Fitting a minibinder to a DUF3368 protein

How does a small protein hold a surface that asks for two kinds of chemistry at once? The site on this target, a DUF3368 domain-containing protein from Bacillota, combines a strand whose backbone offers hydrogen bonds with aromatic and aliphatic side chains bordered by charges. A binder has to cover the greasy parts without stranding the polar ones.

Target sequence: MLDRIVIINSTPIIALASIECLHLLKELYNVVYIPKAVKDEVSAKQDSKAQTALARAGEWIQVRYIENVESKKFFRVQLHDGEVEVMILGKELGADLLVIDDYIAREYAKYLDFKVTGTLGVILKAKEKGIIEKVRPLMDALIDNGIYIGKKVYEDVLKIAEE

Starting binder, 86 residues: MSLEELLDSFFEFYDEVEEKIKKKGIEIKLVGMFLQEKNGKYRFNAMFRDKNGKLQVVPVEDPKENAEEALEKFKEAVKKLIEKLQ

This is the structural model for those sequences.
């Protein structure tokens, strides 16, 4: 059964775009959503790959405005606006999955009863579905683009992928 | 007390807790406070990071229909936690 409502944070978009793999989101989930704050964060980066990839996505990455702006007042947290809006939008849309990399943001989302994955989870899922052949080259590409992957996490991902 | 006044009190308490942790030299960090509201019930929460980087949310209590009572119980729970820490 396909996940129907998937919401993506800024960091996974930037990471996947950096290795030219943003399309994995379309192949896995067909349509994904981002709150306006996430679009703004990606646009504010001086990272032409992420901006170009987001622009080229067009209809399959749908930008949404949160309706319950007052809900932001319920949080005083060390998170970016994009992360807070991902959780608010998730509640508004009834999200089946949130794609978030930040450890604190992931723990907040889990506490709020969301299912959560990250960039590496997307890559693992893509291999599971036969969309990509191997995860290791993509993880190495992420590292080459300055994205931190802890040694234990790297090894755990390879173990899950049977590589 | 209005919800806005409760939120003001809640986030003033944030500053109070942060200051107390710093003054006592406790090796934990307050990383956020947030209000949950569902079906007319309220629960106030704080998330702490311990010295090992693990996150904990306090308190773990049932939501309450009375928001002021929920906030008072939350403050009591957090104060007790801080007092237990050296």
């Amino acid at each position: 059964m396909l996940d129907r409502i998937v919401i993506i944070n800024s960091t996974p978009i930037i990471a996947l775009a950096s290795i030219e793999c943003l399309h994995l989101l379309k192949e896995l989930y067909n349509v994904v959503y981002i709150p306006k704050a996430v679009k703004d964060e990606v646009s504010a980066k001086q990272d032409s790959k992420a901006q170009t990839a987001l622009a080229r996505a067009g209809e399959w990455i749908q930008v949404r405005y949160i309706e319950n702006v007052e809900s932001k007042k319920f949080f005083r947290v060390q998170l970016h606006d994009g992360e807070v809006e991902v959780m608010i939008l998730g509640k508004e849309l009834g999200a089946d999955l949130l794609v978030i990399d930040d450890y604190i943001a992931r723990e907040y989302a889990k506490y709020l009863d969301f299912k959560v994955t990250g960039t590496l989870g997307v890559i693992l899922k893509a291999k599971e579905k036969g969309i990509i052949e191997k995860v290791r080259p993509l993880m190495d590409a992420l590292i080459d683009n300055g994205i931190y992957i802890g040694k234990k996490v790297y090894e755990d991902v390879l173990k899950i992928a049977e590589e | 007390m209005s919800l806005e006044e409760l939120l003001d009190s809640f986030f003033e308490f944030y500053d109070e807790v942060e200051e107390k942790i710093k003054k006592k030299g406790i090796e934990i960090k307050l990383v956020g406070m947030f209000l949950q509201e569902k079906n007319g019930k309220y629960r106030f929460n704080a998330m702490f990071r311990d010295k090992n980087g693990k996150l904990q949310v306090v308190p773990v209590e049932d939501p309450k229909e009375n928001a002021e009572e929920a906030l008072e119980k939350f403050k009591e729970a957090v104060k007790k936690l801080i007092e237990k820490l050296q």

All structures and binding outcomes here come from computation, and none from experiment. At the start, the binder's first strand pairs with target F74, R76 and Q78, its sheet faces the target helix bearing I104, Y108 and Y111, and its first helix lies against target F74 to R76. Each step changes the parent sequence, meaning the best design so far.

1. Problem: Binder V31, in the first strand, pairs its backbone with target Q78 and touches I104. Would V31H hurt binding? Solution: No, it is predicted to help greatly. H31 keeps the pairing, adds hydrogen bonds to target Q78 and Y108, and nestles among Q78, L79, I104 and Y108. A ring that both fills space and makes hydrogen bonds probably suits this partly polar niche. The swap enters the parent sequence.

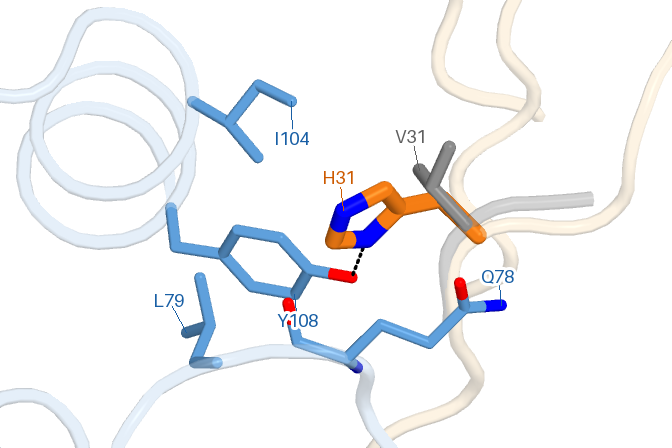
V31H beside target Q78, L79, I104 and Y108, with the old side chain gray, the new one orange and target residues blue. Throughout, dashed lines are the polar contacts of just the one model drawn; the text counts only contacts that most of the models share.

2. Problem: In the same strand, binder L30 makes a backbone hydrogen bond to target Q78, while Q36 touches L112 and hydrogen-bonds to D113. Is L30I/Q36E likely to make the binder stickier? Solution: Yes, it is predicted to be stickier. I30 keeps the backbone bond, and E36 stays against L112 but loses the bond to D113. The contacts do not explain the gain, and neither swap can be credited alone. Both carry forward.

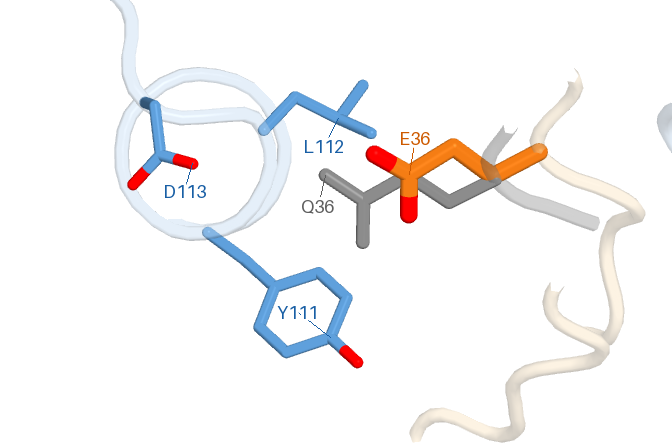
Q36E with target Y111, L112 and D113.

3. Problem: Binder E36 now rests against target L112. If the binder carried E36F, would binding get stronger? Solution: No, it is expected to weaken. F36 reaches target K91, L112 and F114, but binder F11 and H31 lose hydrogen bonds to R76 and Q78. The bulky ring may nudge the binder out of position. E36 stays.

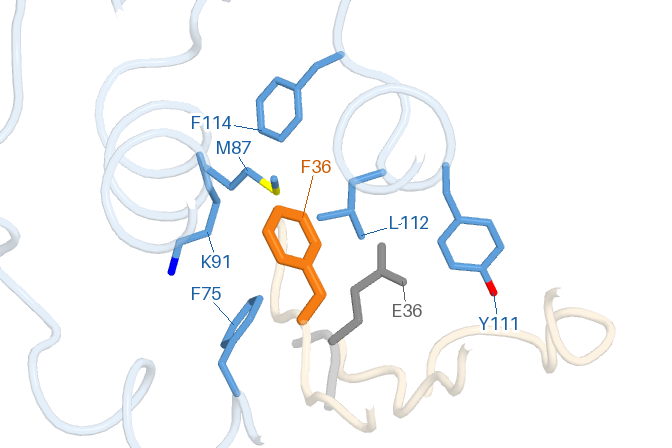
E36F among target F75, M87, K91, Y111, L112 and F114.

4. Problem: Next along the strand, binder E37 hydrogen-bonds through its backbone to target K91. Where does E37M land relative to the parent sequence? Solution: Below it in predicted binding. M37 keeps that bond and adds contact with target F74, while binder F11 loses its backbone bond to R76. Removing a negative charge near a lysine may cost more than the greasy contact returns. E37 stays.

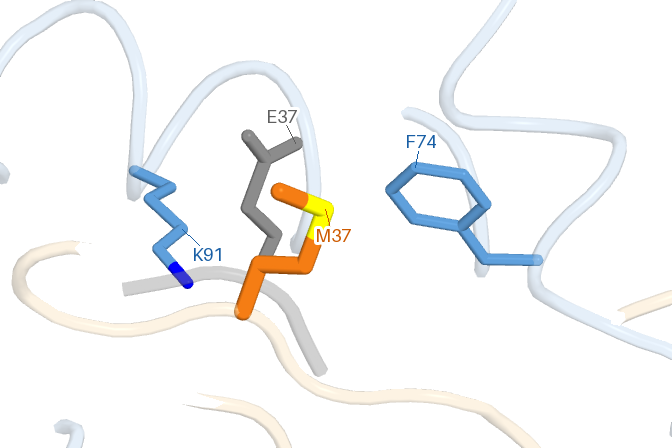
E37M near target F74 and K91.

5. Problem: Binder F10, in the first helix, has no lasting contact with the target, and E37 has its backbone bond to K91. Is F10Y/E37D favourable or unfavourable? Solution: Strongly unfavourable, by prediction. The variant cannot be placed reliably on the target. The shorter acid or the added hydroxyl could be responsible, and this step cannot separate them. Both are dropped.

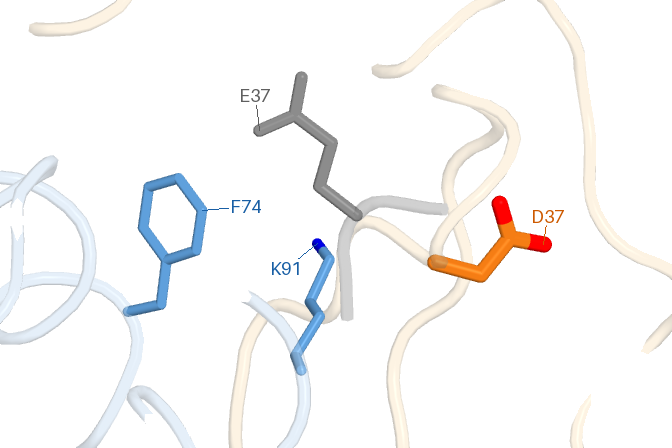
E37D near target F74 and K91, with the variant laid onto the earlier design's pose.

6. Problem: Binder H31 sits among target Q78, L79, I104 and Y108, hydrogen-bonding to Q78 and Y108. Would H31R hurt binding? Solution: Yes, it is predicted to hurt badly, and no dependable binding arrangement emerges. Arginine can donate hydrogen bonds, but it is probably too long and too firmly charged for this niche. H31 stays.

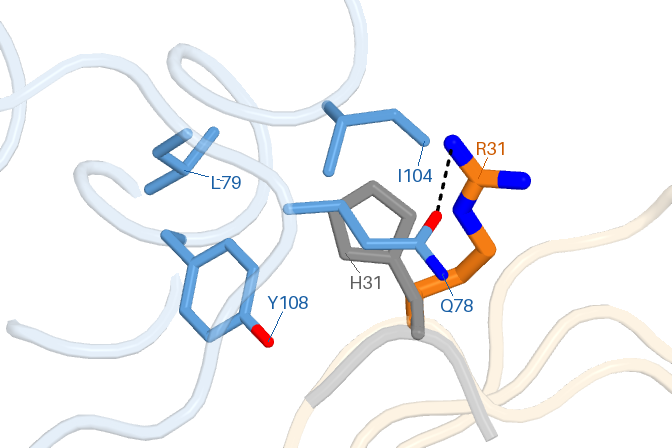
H31R with target Q78, L79, I104 and Y108.

7. Problem: The neighbours of binder H31 include the greasy target residues L79 and I104. Is H31L likely to make the binder stickier? Solution: No, it is expected to be far less sticky. L31 makes only a backbone bond to target Y108, the pairing with Q78 disappears, and binder F34 and L55 lose some packing. Since valine, arginine and leucine all trail histidine, the niche seems to need compact shape and polarity together. The swap is dropped.

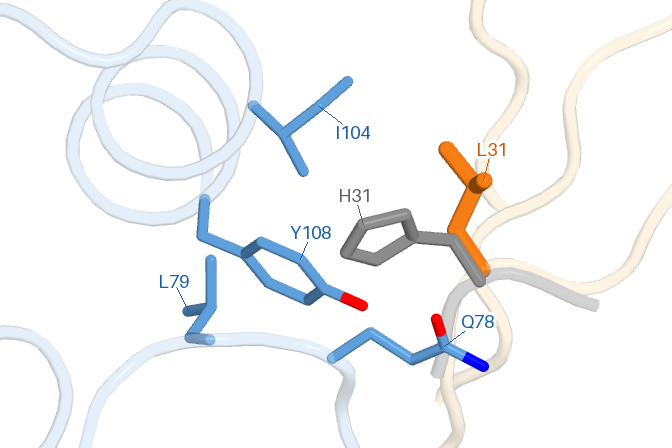
H31L with target Q78, L79, I104 and Y108.

8. Problem: Binder L3, early in the first helix, leans on target F74. If the binder carried L3I, would binding get stronger? Solution: No, predicted binding stays about the same. I3 only grazes F74, suggesting that this peripheral contact contributes little. The parent sequence keeps L3.

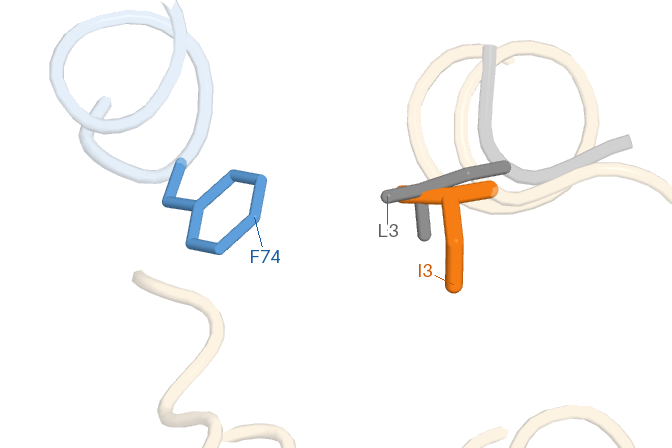
L3I beside target F74.

9. Problem: Binder V57, in the third strand, lies against target Y111. Where does V57A land relative to the parent sequence? Solution: Above it in predicted binding. A57 still touches Y111. Binder H31 regains a backbone bond to target Q78, while F11 and I30 lose theirs to R76 and Q78. The smaller side chain may let the sheet settle more comfortably over the tyrosine, though the contacts do not establish this. V57A carries forward.

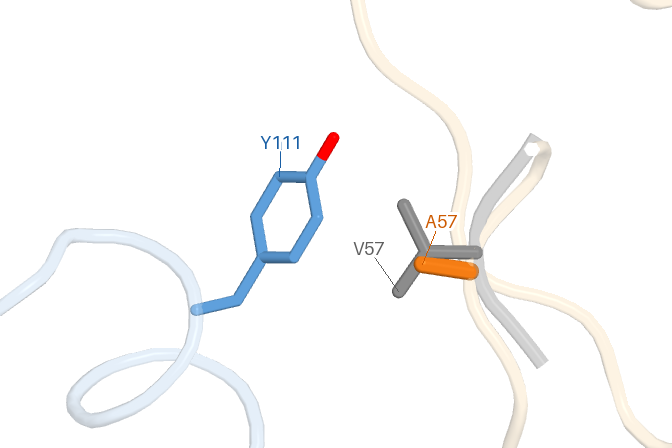
V57A beside target Y111.

10. Problem: Binder F34, in the first strand, is surrounded by target F75, V77, Y108, Y111 and L112. Is F34G favourable or unfavourable? Solution: It is computed to be very unfavourable, with no trustworthy placement on the target. Glycine presumably leaves this hydrophobic pocket empty and may also loosen the strand. F34 stays.

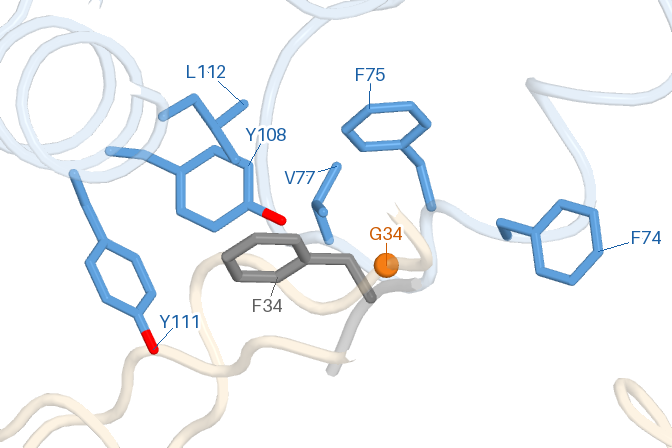
F34G amid target F74, F75, V77, Y108, Y111 and L112.

11. Problem: Binder R43, in the second strand, rests on target Y111. Would R43F hurt binding? Solution: Yes, it is predicted to hurt a great deal. F43 makes no sustained contact with the target, and new backbone bonds elsewhere do not compensate. Arginine's long, flexible chain probably reaches the tyrosine where a rigid ring cannot. R43 stays.

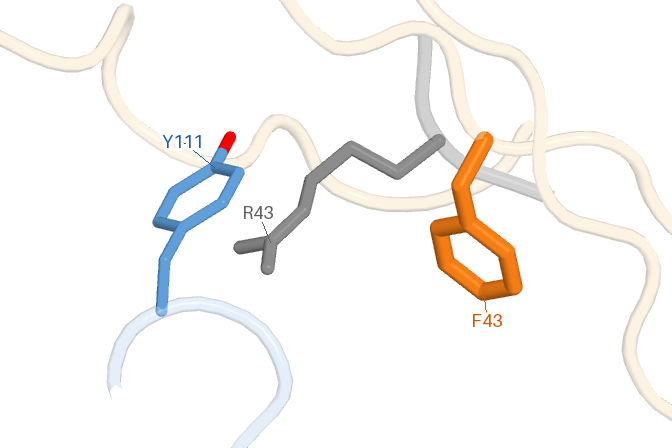
R43F near target Y111.

12. Problem: Binder F34 spans its pocket from target F75 and V77 across to Y108, Y111 and L112. Is F34I likely to make the binder stickier? Solution: No, it is predicted to be much less sticky. I34 touches F75, V77 and Y108 but misses Y111 and L112, and binder N45 loses its hydrogen bond to Y111. Isoleucine appears too small to bridge the pocket. The swap is dropped.

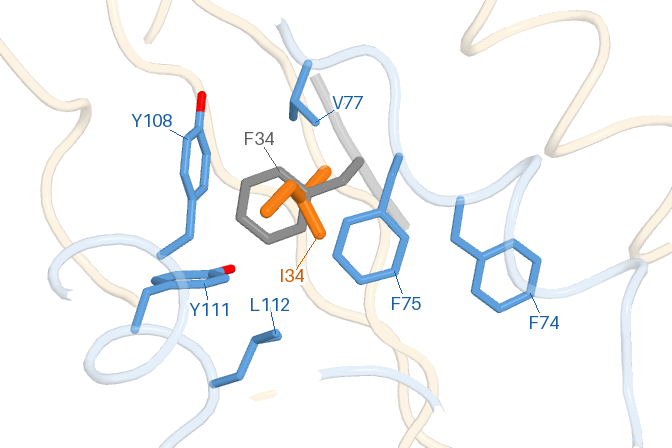
F34I amid target F74, F75, V77, Y108, Y111 and L112.

13. Problem: Leucine branches farther from the backbone than isoleucine does. If the binder carried F34L in that same pocket, would binding get stronger? Solution: No, it is expected to weaken sharply, and the binder's position becomes uncertain. Together, the swaps here suggest that greasiness is not enough and that the pocket needs the size and flat face of the ring. F34 stays.

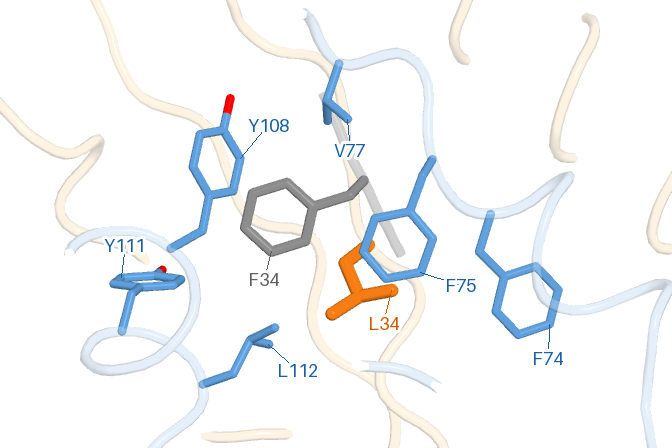
F34L amid target F74, F75, V77, Y108, Y111 and L112, with the variant laid onto the earlier design's pose.

14. Problem: In the first helix, binder E4 brushes target K73, and Y14 lies against R76. Where does E4K/Y14F land relative to the parent sequence? Solution: On par in predicted binding. Neither new residue holds a contact with the target, so the old contacts seem dispensable, unless the swaps offset each other. Neither is kept.

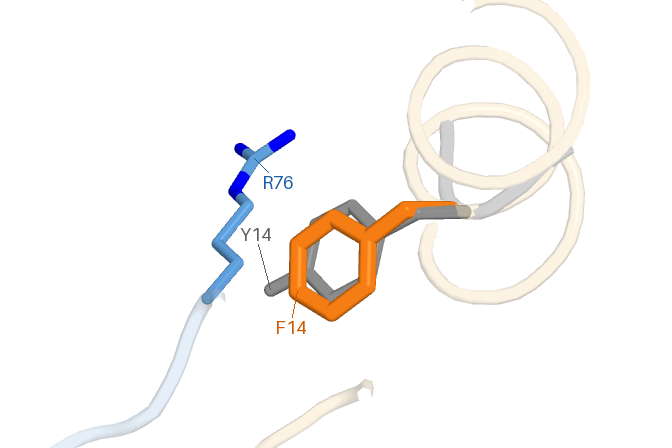
Y14F near target R76.

15. Problem: Binder E36 touches target L112 and sits close to the like charge of D113. Is E36R favourable or unfavourable? Solution: Markedly unfavourable, by prediction. R36 keeps the L112 contact, forms a salt bridge with D113 and hydrogen-bonds to the backbone of Y111, so the local contacts do not explain the loss. As with E36F, however, the binder's first helix picks up new contacts and H31 loses a bond to target Q78, hinting that a large residue here shifts the whole binder. E36 stays.

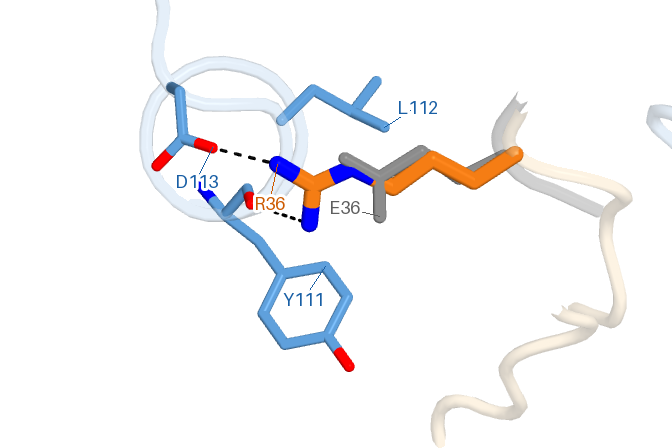
E36R with target Y111, L112 and D113.

16. Problem: Binder L55, in the third strand, covers target I104, E107 and Y108. Would L55K hurt binding? Solution: Yes, it is predicted to hurt severely, leaving no convincing model of the complex. Although E107 offers an opposite charge, lysine is probably a poor cover for the hydrophobic I104 and Y108. L55 stays.

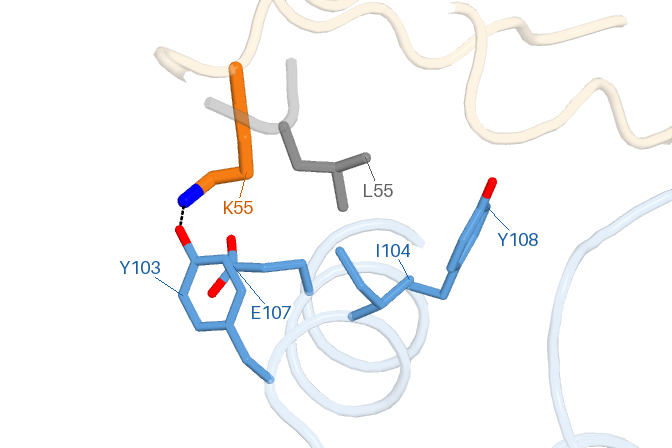
L55K with target Y103, I104, E107 and Y108.

17. Problem: Binder K20, in the first helix, has no regular target contact, and M33, in the first strand, pairs its backbone with target R76. Is K20R/M33V likely to make the binder stickier? Solution: No, predicted binding is essentially unchanged. R20 stays clear of the target and V33 keeps the pairing, probably because those bonds need only a strand backbone. Neither swap is kept.

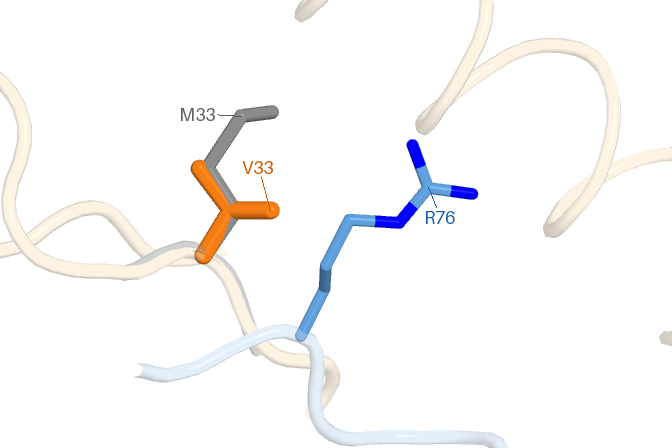
M33V beside target R76.

18. Problem: Binder D15, in the first helix, makes only glancing contact with target R76. If the binder carried D15S, would binding get stronger? Solution: No, it is expected to stay about the same. S15 does not engage the target, and binder Y14 also slips off R76, again suggesting that this stretch of helix matters little. D15 stays.

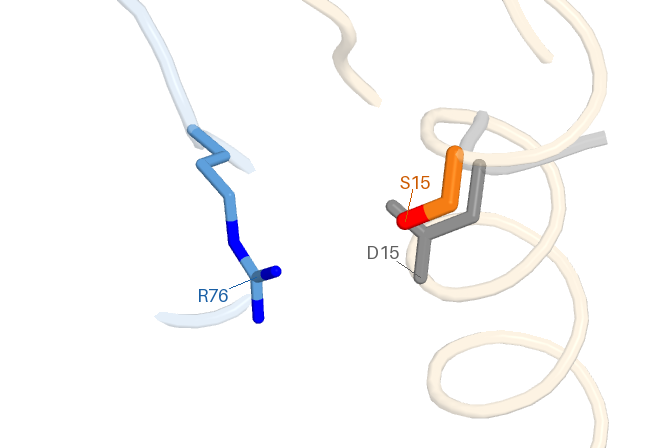
D15S near target R76.

The best design overall comes from step 9 and carries L30I/V31H/Q36E/V57A. It is predicted to bind far better than the starting binder, and its interface is modelled with confidence.

Final binder: MSLEELLDSFFEFYDEVEEKIKKKGIEIKIHGMFLEEKNGKYRFNAMFRDKNGKLQAVPVEDPKENAEEALEKFKEAVKKLIEKLQ

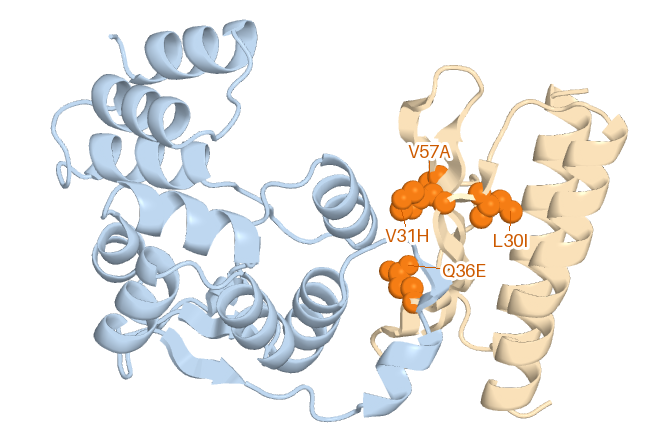
The whole final complex, with the target pale blue, the binder pale orange and the side chains that differ from the start as orange spheres.

So what does this target want? The predictions favor a strand that pairs through binder positions 31, 33 and 35 with target Q78, R76 and F74. On that strand they favor histidine at 31, hydrogen-bonding to target Y108 while touching I104, and phenylalanine at 34, filling the pocket of target F75, V77, Y108, Y111 and L112. They favor hydrophobic leucine at 55 over target I104 and Y108. Around target Y111, the preferred design has a long arginine at 43, a hydrogen-bonding asparagine at 45 and a small alanine at 57. Glutamate suffices at 36, and at 37 it forms a salt bridge with target K91 in the final model.

The predictions argue against aliphatic residues or arginine at binder position 31, smaller residues at 34, bulk at 36, methionine at 37, phenylalanine at 43 and lysine at 55. The swaps tried at 3, 4, 14, 15, 20 and 33 make little difference. An added contact, even a salt bridge, is no guarantee of better predicted binding, so each one has to be weighed against what the rest of the interface gives up.